A protein surface rich in lysine and arginine poses a chemical puzzle. Their charged tips are comfortable in water, while their long carbon stems are greasy, and here they share a patch of loops and strands with an aspartate and small hydrophobic groups. The target is a methionine--tRNA ligase from the PVC group, possibly just one domain of it, and the binder is a helical, 71-residue miniprotein.

Target: MKPPITYDDFAKIDLRIATILAAREHPNADKLIILEIDVGDARKQIVAGIRSHYTAEQLVGRQIVVVNNLEEAMLRGEQSQGMLLAASDDRGIVLLGPDRNCQVGSVVK

Starting binder: SSFNFRNPELEETFRTALDELEKEGYLEGGRREEAERLVREKLEKEDDSIGQTVEAIYRAADEVAEILKSQ

Co-folded model of the target and the binder:
């Protein structure tokens, strides 16, 4: 179990609703997919480990929750400018998103 | 001592990531076993929830590839 955090710790995280604009398989990593996302005031690329559970076709147009202020990283040679949120158990990976469509870039808190 | 994934799909991902490094030439000279050990060690040191993801596996594999490339 992770230790408790303060509200100020949580408040550092910029959580947003994003829309997936495009998705393509990672050219060099069989388990990764590359997403172009709209976070409201910018377009970003993120790299996510959901390829075994979602096809690119299933992803385009979907709204997801993203960590918008994660430090940029490279994953198998592709830039990742954020991180989507997903639940995971022994059955697989399930994306988190809004219960209903909402405005792109909406703050999640 | 050996690091074990709770989810068999993650063990498959681990093997896939190392196969990809091997295909790209990072593991020549019999370095596969060393790379496997190093990747498992990196994941073992992380928080349990952090170390049990697809992204964590690929991040660890990239870090090991950089270590081996510098040798």
């Amino acid at each position: 179990m992770k230790p408790p955090i303060t509200y100020d710790d949580f408040a550092k995280i910029d959580l947003r609703i994003a829309t997936i604009l495009a998705a393509r398989e990672h050219p060099n990593a069989d388990k990764l997919i590359i997403l172009e996302i709209d976070v409201g005031d910018a377009r970003k690329q993120i790299v996510a480990g959901i390829r075994s559970h979602y096809t690119a076709e299933q992803l385009v147009g979907r709204q997801i929750v993203v960590v918008n202020n994660l430090e940029e990283a490279m994953l198998r040679g592709e830039q990742s400018q954020g991180m989507l949120l997903a639940a995971s158990d022994d059955r697989g990976i399930v994306l988190l998103g809004p219960d209903r469509n909402c405005q792109v870039g909406s703050v999640v808190k | 001592s050996s690091f074990n994934f709770r989810n068999p799909e993650l063990e498959e991902t681990f093997r896939t990531a190392l196969d990809e490094l091997e295909k790209e030439g990072y593991l020549e000279g019999g370095r596969r076993e060393e790379a496997e050990r190093l990747v498992r060690e990196k994941l073992e040191k992380e928080d349990d929830s952090i170390g049990q993801t697809v992204e964590a596996i690929y991040r660890a594999a990239d870090e090991v590839a950089e270590i081996l490339k510098s040798q």

Every structure and verdict here comes from a model's prediction, with nothing measured in a lab. Each round mutates the reference, meaning the best binder so far.

## Round 1: Thr13 and Glu55

Q: How should threonine 13 to tryptophan with glutamate 55 to threonine rank against the reference?

A: Far below it in predicted binding. In the reference, Thr13 on helix 1 rests against the target's Lys31, and Glu55 on helix 3 hydrogen-bonds to the target's Gly49 backbone. The variant has no reliable pose. Tryptophan may be too bulky, or threonine too short.

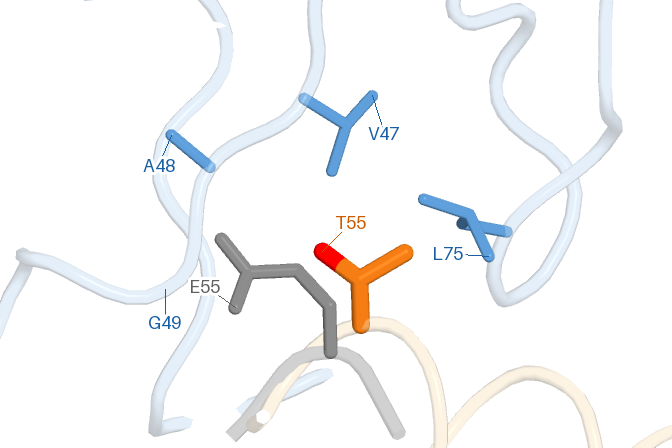
Glutamate 55 to threonine near the target's Ala48 and Gly49, with the old side chain gray, the new one orange and target residues blue. These views use one predicted model apiece and draw its polar contacts as dashes; the text follows the consensus of the predictions, so the two can differ.

## Round 2: Glu9 and Ser49

Q: Briefly, what do glutamate 9 to asparagine and serine 49 to aspartate do to binding?

A: They improve it, the model predicts. On helix 1, position 9 moves its hydrogen bond from the target's His53 to Ser52. Loop position 49 loses its hydrogen bond to the target's Lys2, though a negative charge may still suit that neighborhood. Elsewhere, binder Arg59 settles against target Leu75, while binder Glu20 loses its salt bridge to target Arg76. Both mutations carry forward.

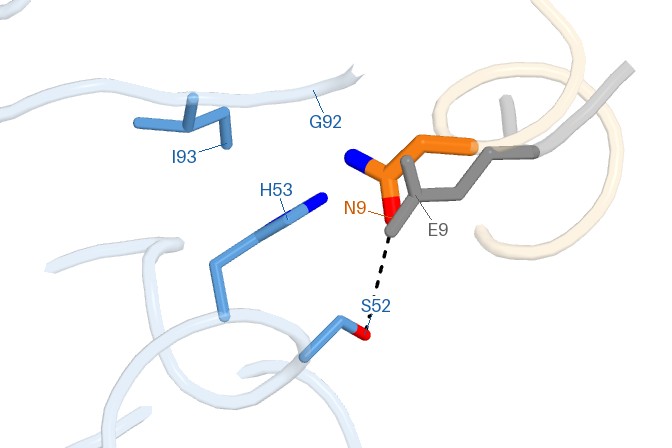
Glutamate 9 to asparagine beside the target's Ser52 and His53.

## Round 3: Glu20, Asp47 and Tyr58

Q: Evaluate glutamate 20 to glutamine, aspartate 47 to glutamate and tyrosine 58 to phenylalanine: better, worse or equivalent?

A: A far worse predicted binder, with no dependable pose. In the reference, Glu20 on helix 1 hydrogen-bonds to the target's Asp30 backbone, and loop residue Asp47 pairs with target Lys2. Tyr58, on helix 3, nestles among target Ala29, Lys31, Leu32 and Arg76 and hydrogen-bonds to the backbone there. Phenylalanine lacks the hydroxyl for that job.

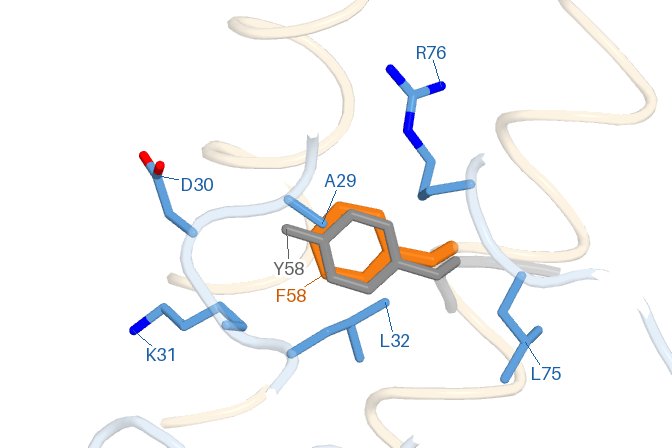
Tyrosine 58 to phenylalanine among the target's Ala29, Lys31, Leu32 and Arg76.

## Round 4: Positions 20, 47 and 58 again

Q: Would glutamate 20 to tyrosine, aspartate 47 to histidine and tyrosine 58 to phenylalanine be an upgrade?

A: No, a steep predicted downgrade. Again the model cannot place the binder. The missing hydroxyl at 58 is a shared suspect, but this variant also removes the acids that meet the target's Asp30 backbone and Lys2.

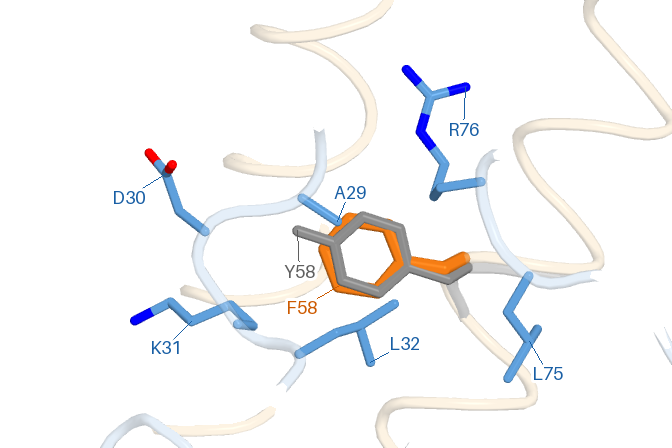
Tyrosine 58 to phenylalanine, laid onto the reference pose near the target's Asp30 and Lys31.

## Round 5: Glu20 and Asp62

Q: Where should glutamate 20 to aspartate with aspartate 62 to tyrosine rank?

A: Far below the reference in modelled binding, without a trustworthy pose. Asp62, on helix 3, holds the target's Arg76 by both charge and backbone, and tyrosine cannot supply that charge. Shortening position 20 may also pull it from the target's Asp30 backbone.

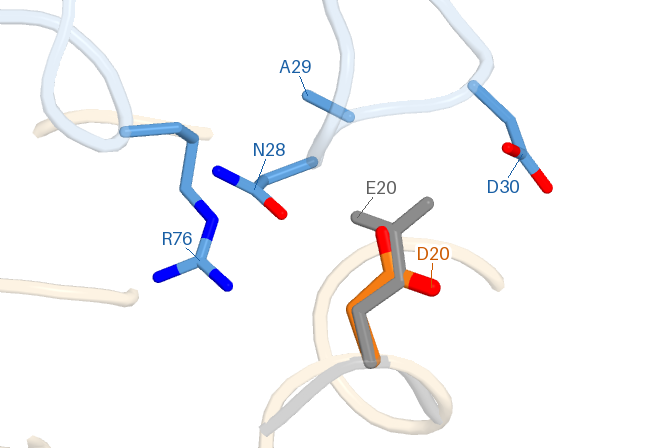
Glutamate 20 to aspartate, laid onto the reference pose near the target's Ala29, Asp30 and Arg76.

## Round 6: Thr16 and Thr53

Q: What is the effect of threonine 16 to valine and threonine 53 to serine?

A: Predicted binding improves. On helix 1, Thr16 touches the target's Asp30 and Lys31, whereas Val16 keeps only Asp30. Loop position 53 has no lasting target contact either way, and binder Asn9 loses its bond to target Ser52. The contacts don't explain the gain, though trading a hydroxyl for a methyl may make position 16 easier to bury. This becomes the reference.

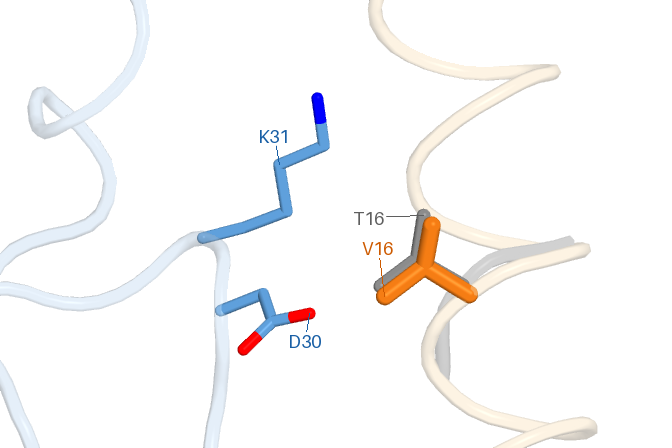
Threonine 16 to valine beside the target's Asp30 and Lys31.

## Round 7: Arg40 and Arg59

Q: Do arginine 40 to lysine and arginine 59 to glutamine make a better, worse or equivalent binder?

A: A worse one, by prediction. Position 40, on helix 2, stays off the interface. On helix 3, Arg59 lies against the target's Leu75, which the shorter glutamine only grazes. Binder Ile50 now touches target Lys2, but Asp47's salt bridge to that lysine disappears.

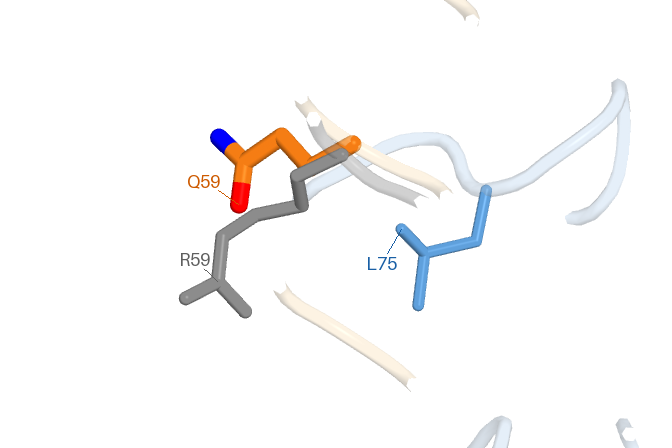
Arginine 59 to glutamine near the target's Leu75.

## Round 8: Glu20 and Val54

Q: Suppose we swap in glutamate 20 to isoleucine and valine 54 to aspartate. An upgrade?

A: No, a large computed downgrade. Ile20 gives up the target's Ala29 and Asp30 backbone. On helix 3, Val54 sits against target Lys31 and Gly49, but aspartate keeps only Lys31, and a charge is probably costly to bury there. Binder residues 12, 13 and 16 also lose their packing.

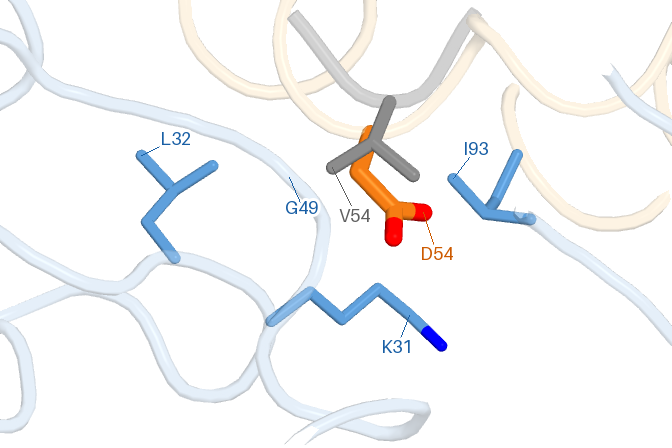
Valine 54 to aspartate near the target's Lys31 and Gly49.

## Round 9: Thr13 and Asp62

Q: How should threonine 13 to asparagine with aspartate 62 to lysine compare with the reference?

A: Far below it in predicted binding, with no settled pose. Lysine puts a positive charge where Asp62 pairs with the target's Arg76, so repulsion is plausible. Asparagine also lacks the methyl that Thr13 can offer target Lys31.

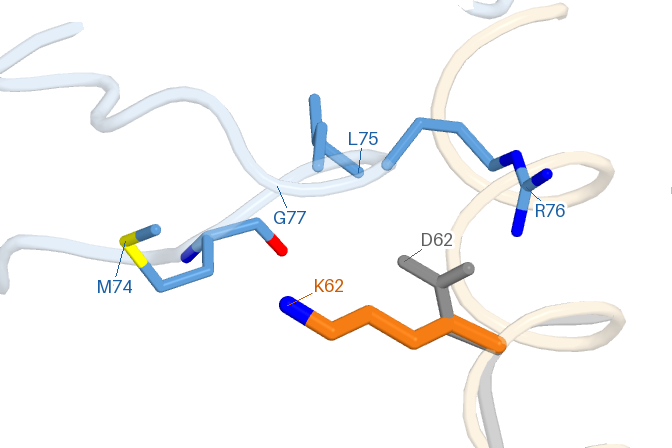
Aspartate 62 to lysine, laid onto the reference pose beside the target's Leu75 and Arg76.

## Round 10: Asn7 and Thr13

Q: In brief, asparagine 7 to valine, threonine 13 to serine and binding?

A: Sharply impaired, the model says. Loop position 7 goes from brushing the target's Asp89 to resting on Ser88. Ser13, a methyl short of threonine, hardly reaches target Lys31. Binder Val54 also loses that lysine, and Asp47 its salt bridge, suggesting a wider loosening.

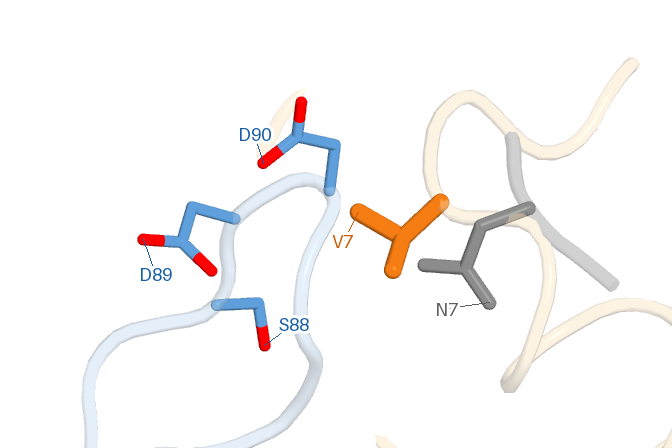
Asparagine 7 to valine near the target's Ser88 and Asp89.

## Round 11: Val54 and Tyr58

Q: Evaluate valine 54 to serine with tyrosine 58 to glutamate: better, worse or equivalent?

A: Far worse in predicted binding, and no convincing pose emerges. These neighbors on helix 3 both lean on the target's Lys31. Making both polar probably strips away the greasy surface its stem needs.

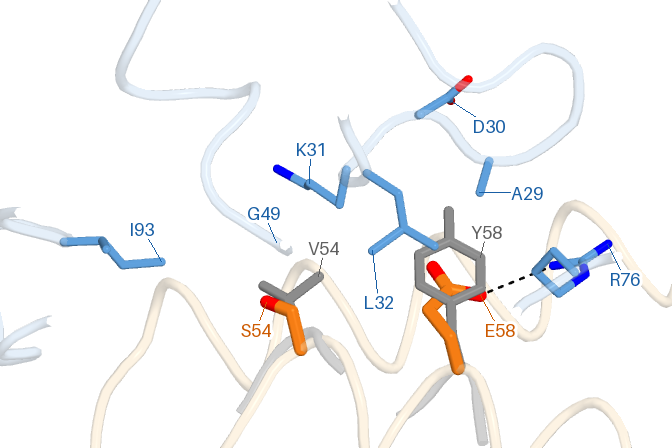
Tyrosine 58 to glutamate and valine 54 to serine around the target's Lys31, Leu32 and Gly49.

## Round 12: Back to Glu20 and Asp62

Q: Would glutamate 20 to aspartate with aspartate 62 to glutamate be an upgrade?

A: No, a major predicted downgrade. Both new acids form salt bridges with the target's Arg76, but position 20 abandons target Ala29 and the Asp30 backbone, and position 62 stops packing on the arginine. Binder Val16 and Asp47 lose contacts too. With charges unchanged, side-chain length seems to matter.

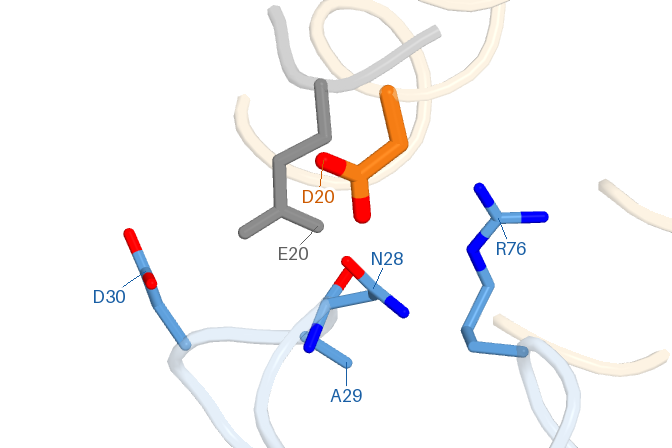
Glutamate 20 to aspartate near the target's Ala29, Asp30 and Arg76.

## Round 13: Asn9 and Tyr58

Q: Where should asparagine 9 to serine with tyrosine 58 to aspartate land?

A: Far below the reference in computed binding, with no credible pose. Asn9 only skims the target, so the likelier cause is losing the ring that spans the target's Ala29, Lys31, Leu32 and Arg76.

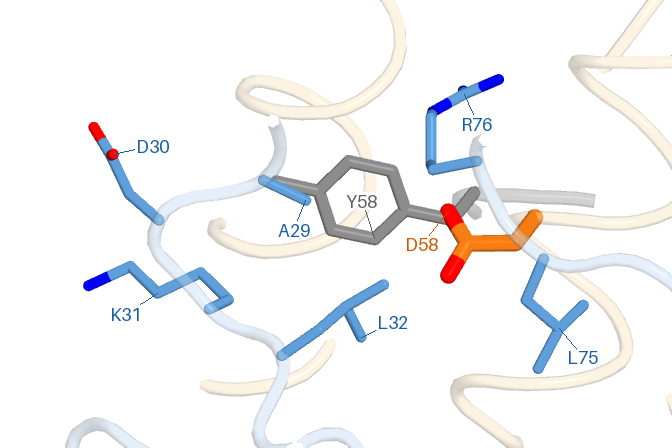
Tyrosine 58 to aspartate among the target's Ala29, Lys31, Leu32 and Arg76.

## Round 14: Asp47 and Tyr58

Q: What do aspartate 47 to serine and tyrosine 58 to tryptophan do to binding?

A: They impair it severely, by prediction. Ser47 cannot form the salt bridge to the target's Lys2. Trp58 keeps much of tyrosine's packing but loses target Lys31, as do the packing contacts of binder Glu12 and Thr13. The larger ring may push things out of register.

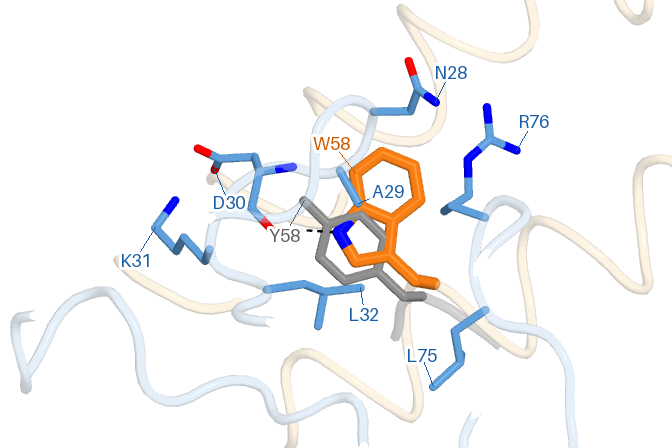
Tyrosine 58 to tryptophan beside the target's Ala29, Asp30, Lys31 and Arg76.

## Round 15: Val16, Leu21 and Glu24

Q: Are valine 16 to isoleucine, leucine 21 to methionine and glutamate 24 to lysine better, worse or equivalent?

A: Much worse for modelled binding. Along helix 1, Ile16 still touches the target's Asp30, and Met21 loses only a faint contact with Arg76. The charge reversal at 24 erases a salt bridge to that arginine, making it the leading suspect, even though binder Glu20 picks one up.

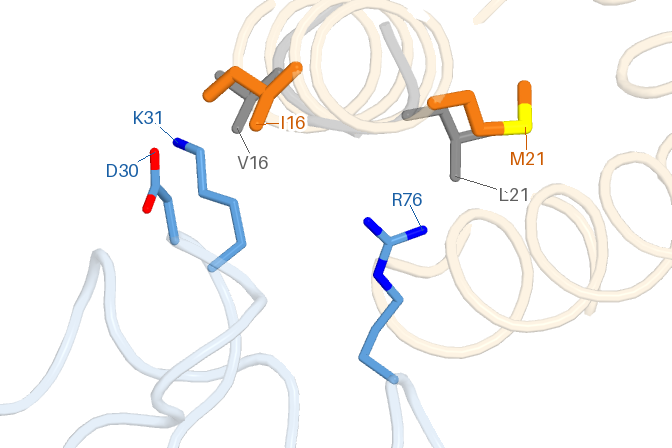
Valine 16 to isoleucine and leucine 21 to methionine near the target's Asp30, Lys31 and Arg76.

## Round 16: Val16 and Val54

Q: Suppose we try valine 16 to glutamine and valine 54 to asparagine. An upgrade?

A: No, a large predicted downgrade. Both amides keep the valines' contacts, and Asn54 adds a hydrogen bond to the target's Gly49 backbone. However, binder Glu20 lets go of target Ala29 and Asp30. The new bond may not repay the cost of burying polar groups.

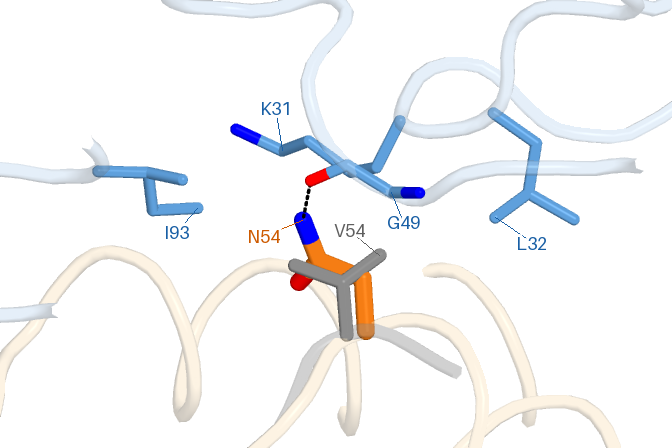
Valine 54 to asparagine beside the target's Lys31 and Gly49.

## Round 17: Asn9 and Asp49

Q: How should asparagine 9 to tyrosine with aspartate 49 to serine rank?

A: Below the reference in predicted binding. Tyr9 turns glancing contacts into packing on the target's Lys31, Ser52 and His53, and Ser49 regains its hydrogen bond to target Lys2. Those gains don't explain the drop, though losing a negative charge near the lysine might.

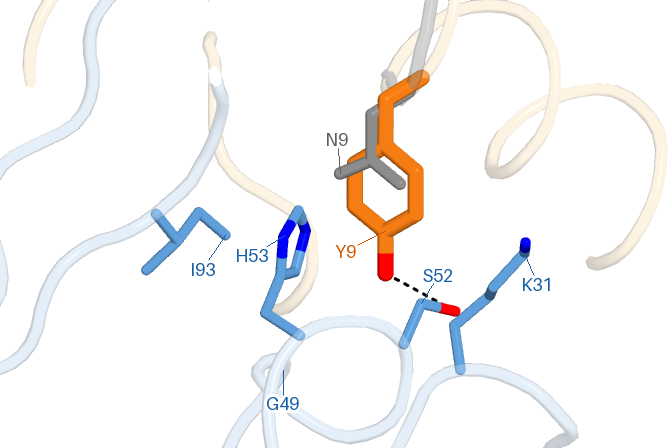
Asparagine 9 to tyrosine near the target's Lys31, Ser52 and His53.

## Round 18: Asn9, Gly51 and Ala65

Q: Briefly, how do asparagine 9 to glutamate, glycine 51 to alanine and alanine 65 to valine affect binding?

A: They improve it, the model predicts. Glu9 restores the original hydrogen bond to the target's His53. Positions 51, in the loop, and 65, on helix 3, make no lasting target contact, but might steady the binder itself. The credit cannot be divided, and all three carry forward.

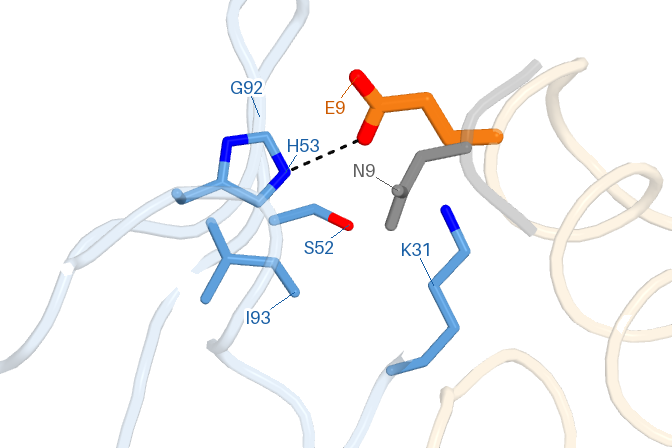
Asparagine 9 to glutamate beside the target's Ser52 and His53.

## Round 19: Asp47, Glu55 and Tyr58

Q: Evaluate aspartate 47 to glutamate, glutamate 55 to threonine and tyrosine 58 to glutamate: better, worse or equivalent?

A: A far worse predicted binder, which the model cannot place reliably. Together, the mutations lengthen the acid facing the target's Lys2, shorten the side chain reaching its Gly49 backbone and remove the central ring. Any of these could contribute.

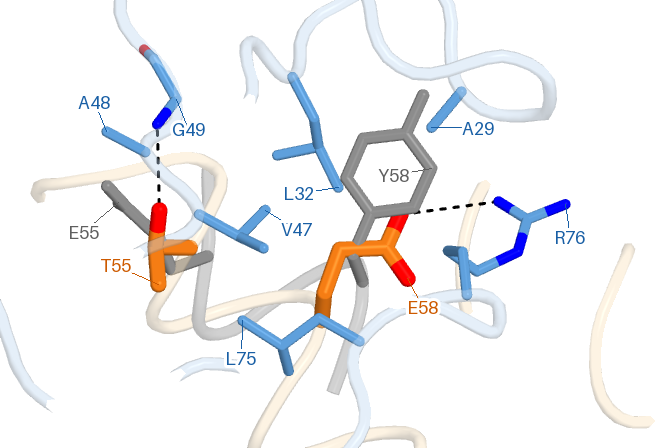
Tyrosine 58 to glutamate and glutamate 55 to threonine near the target's Leu32, Gly49, Leu75 and Arg76.

## What this target wants

The best design comes from round 18, with a confidently modelled interface and far better predicted binding than the start. It differs by Val16, Asp49, Ala51, Ser53 and Val65.

Final binder: SSFNFRNPELEETFRVALDELEKEGYLEGGRREEAERLVREKLEKEDDDIAQSVEAIYRAADEVVEILKSQ

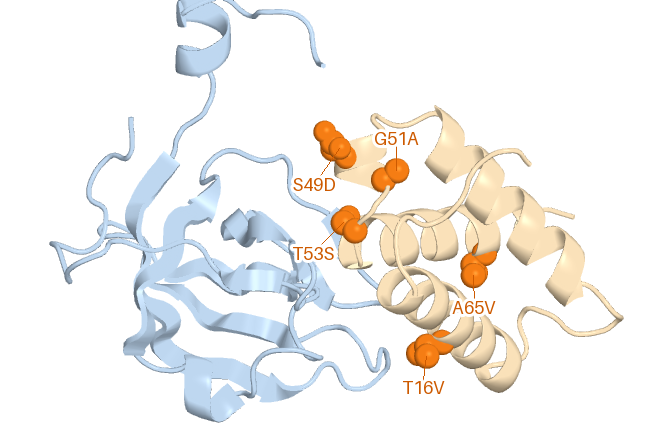
The final complex, with the target pale blue, the binder pale orange and the changed side chains as orange spheres.

Since mutations always come in groups, each preference is an inference. The predictions favor tyrosine at binder position 58, where a ring can pack among the target's Ala29, Lys31, Leu32, Leu75 and Arg76 while a hydroxyl can reach the backbone. They favor compact side chains around the target's Lys31, supplied by the binder's Thr13, Val16 and Val54.

Around that core, they favor acids of the right length. The binder's Glu12 pairs with target Lys31, Glu24 and Asp62 with Arg76, and Asp47 and Asp49 with Lys2. Binder Glu9 bonds to target His53, while Glu20 and Glu55 bond to the target's backbone at Asp30 and Gly49, in Glu20's case despite the nearby like charge.

The predictions argue against replacing Tyr58, putting polar groups at binder position 54, resizing Thr13, Glu20 or Glu55, and pointing positive charges at the target's Arg76. An added hydrogen bond or salt bridge tends not to help when the surrounding fit is lost.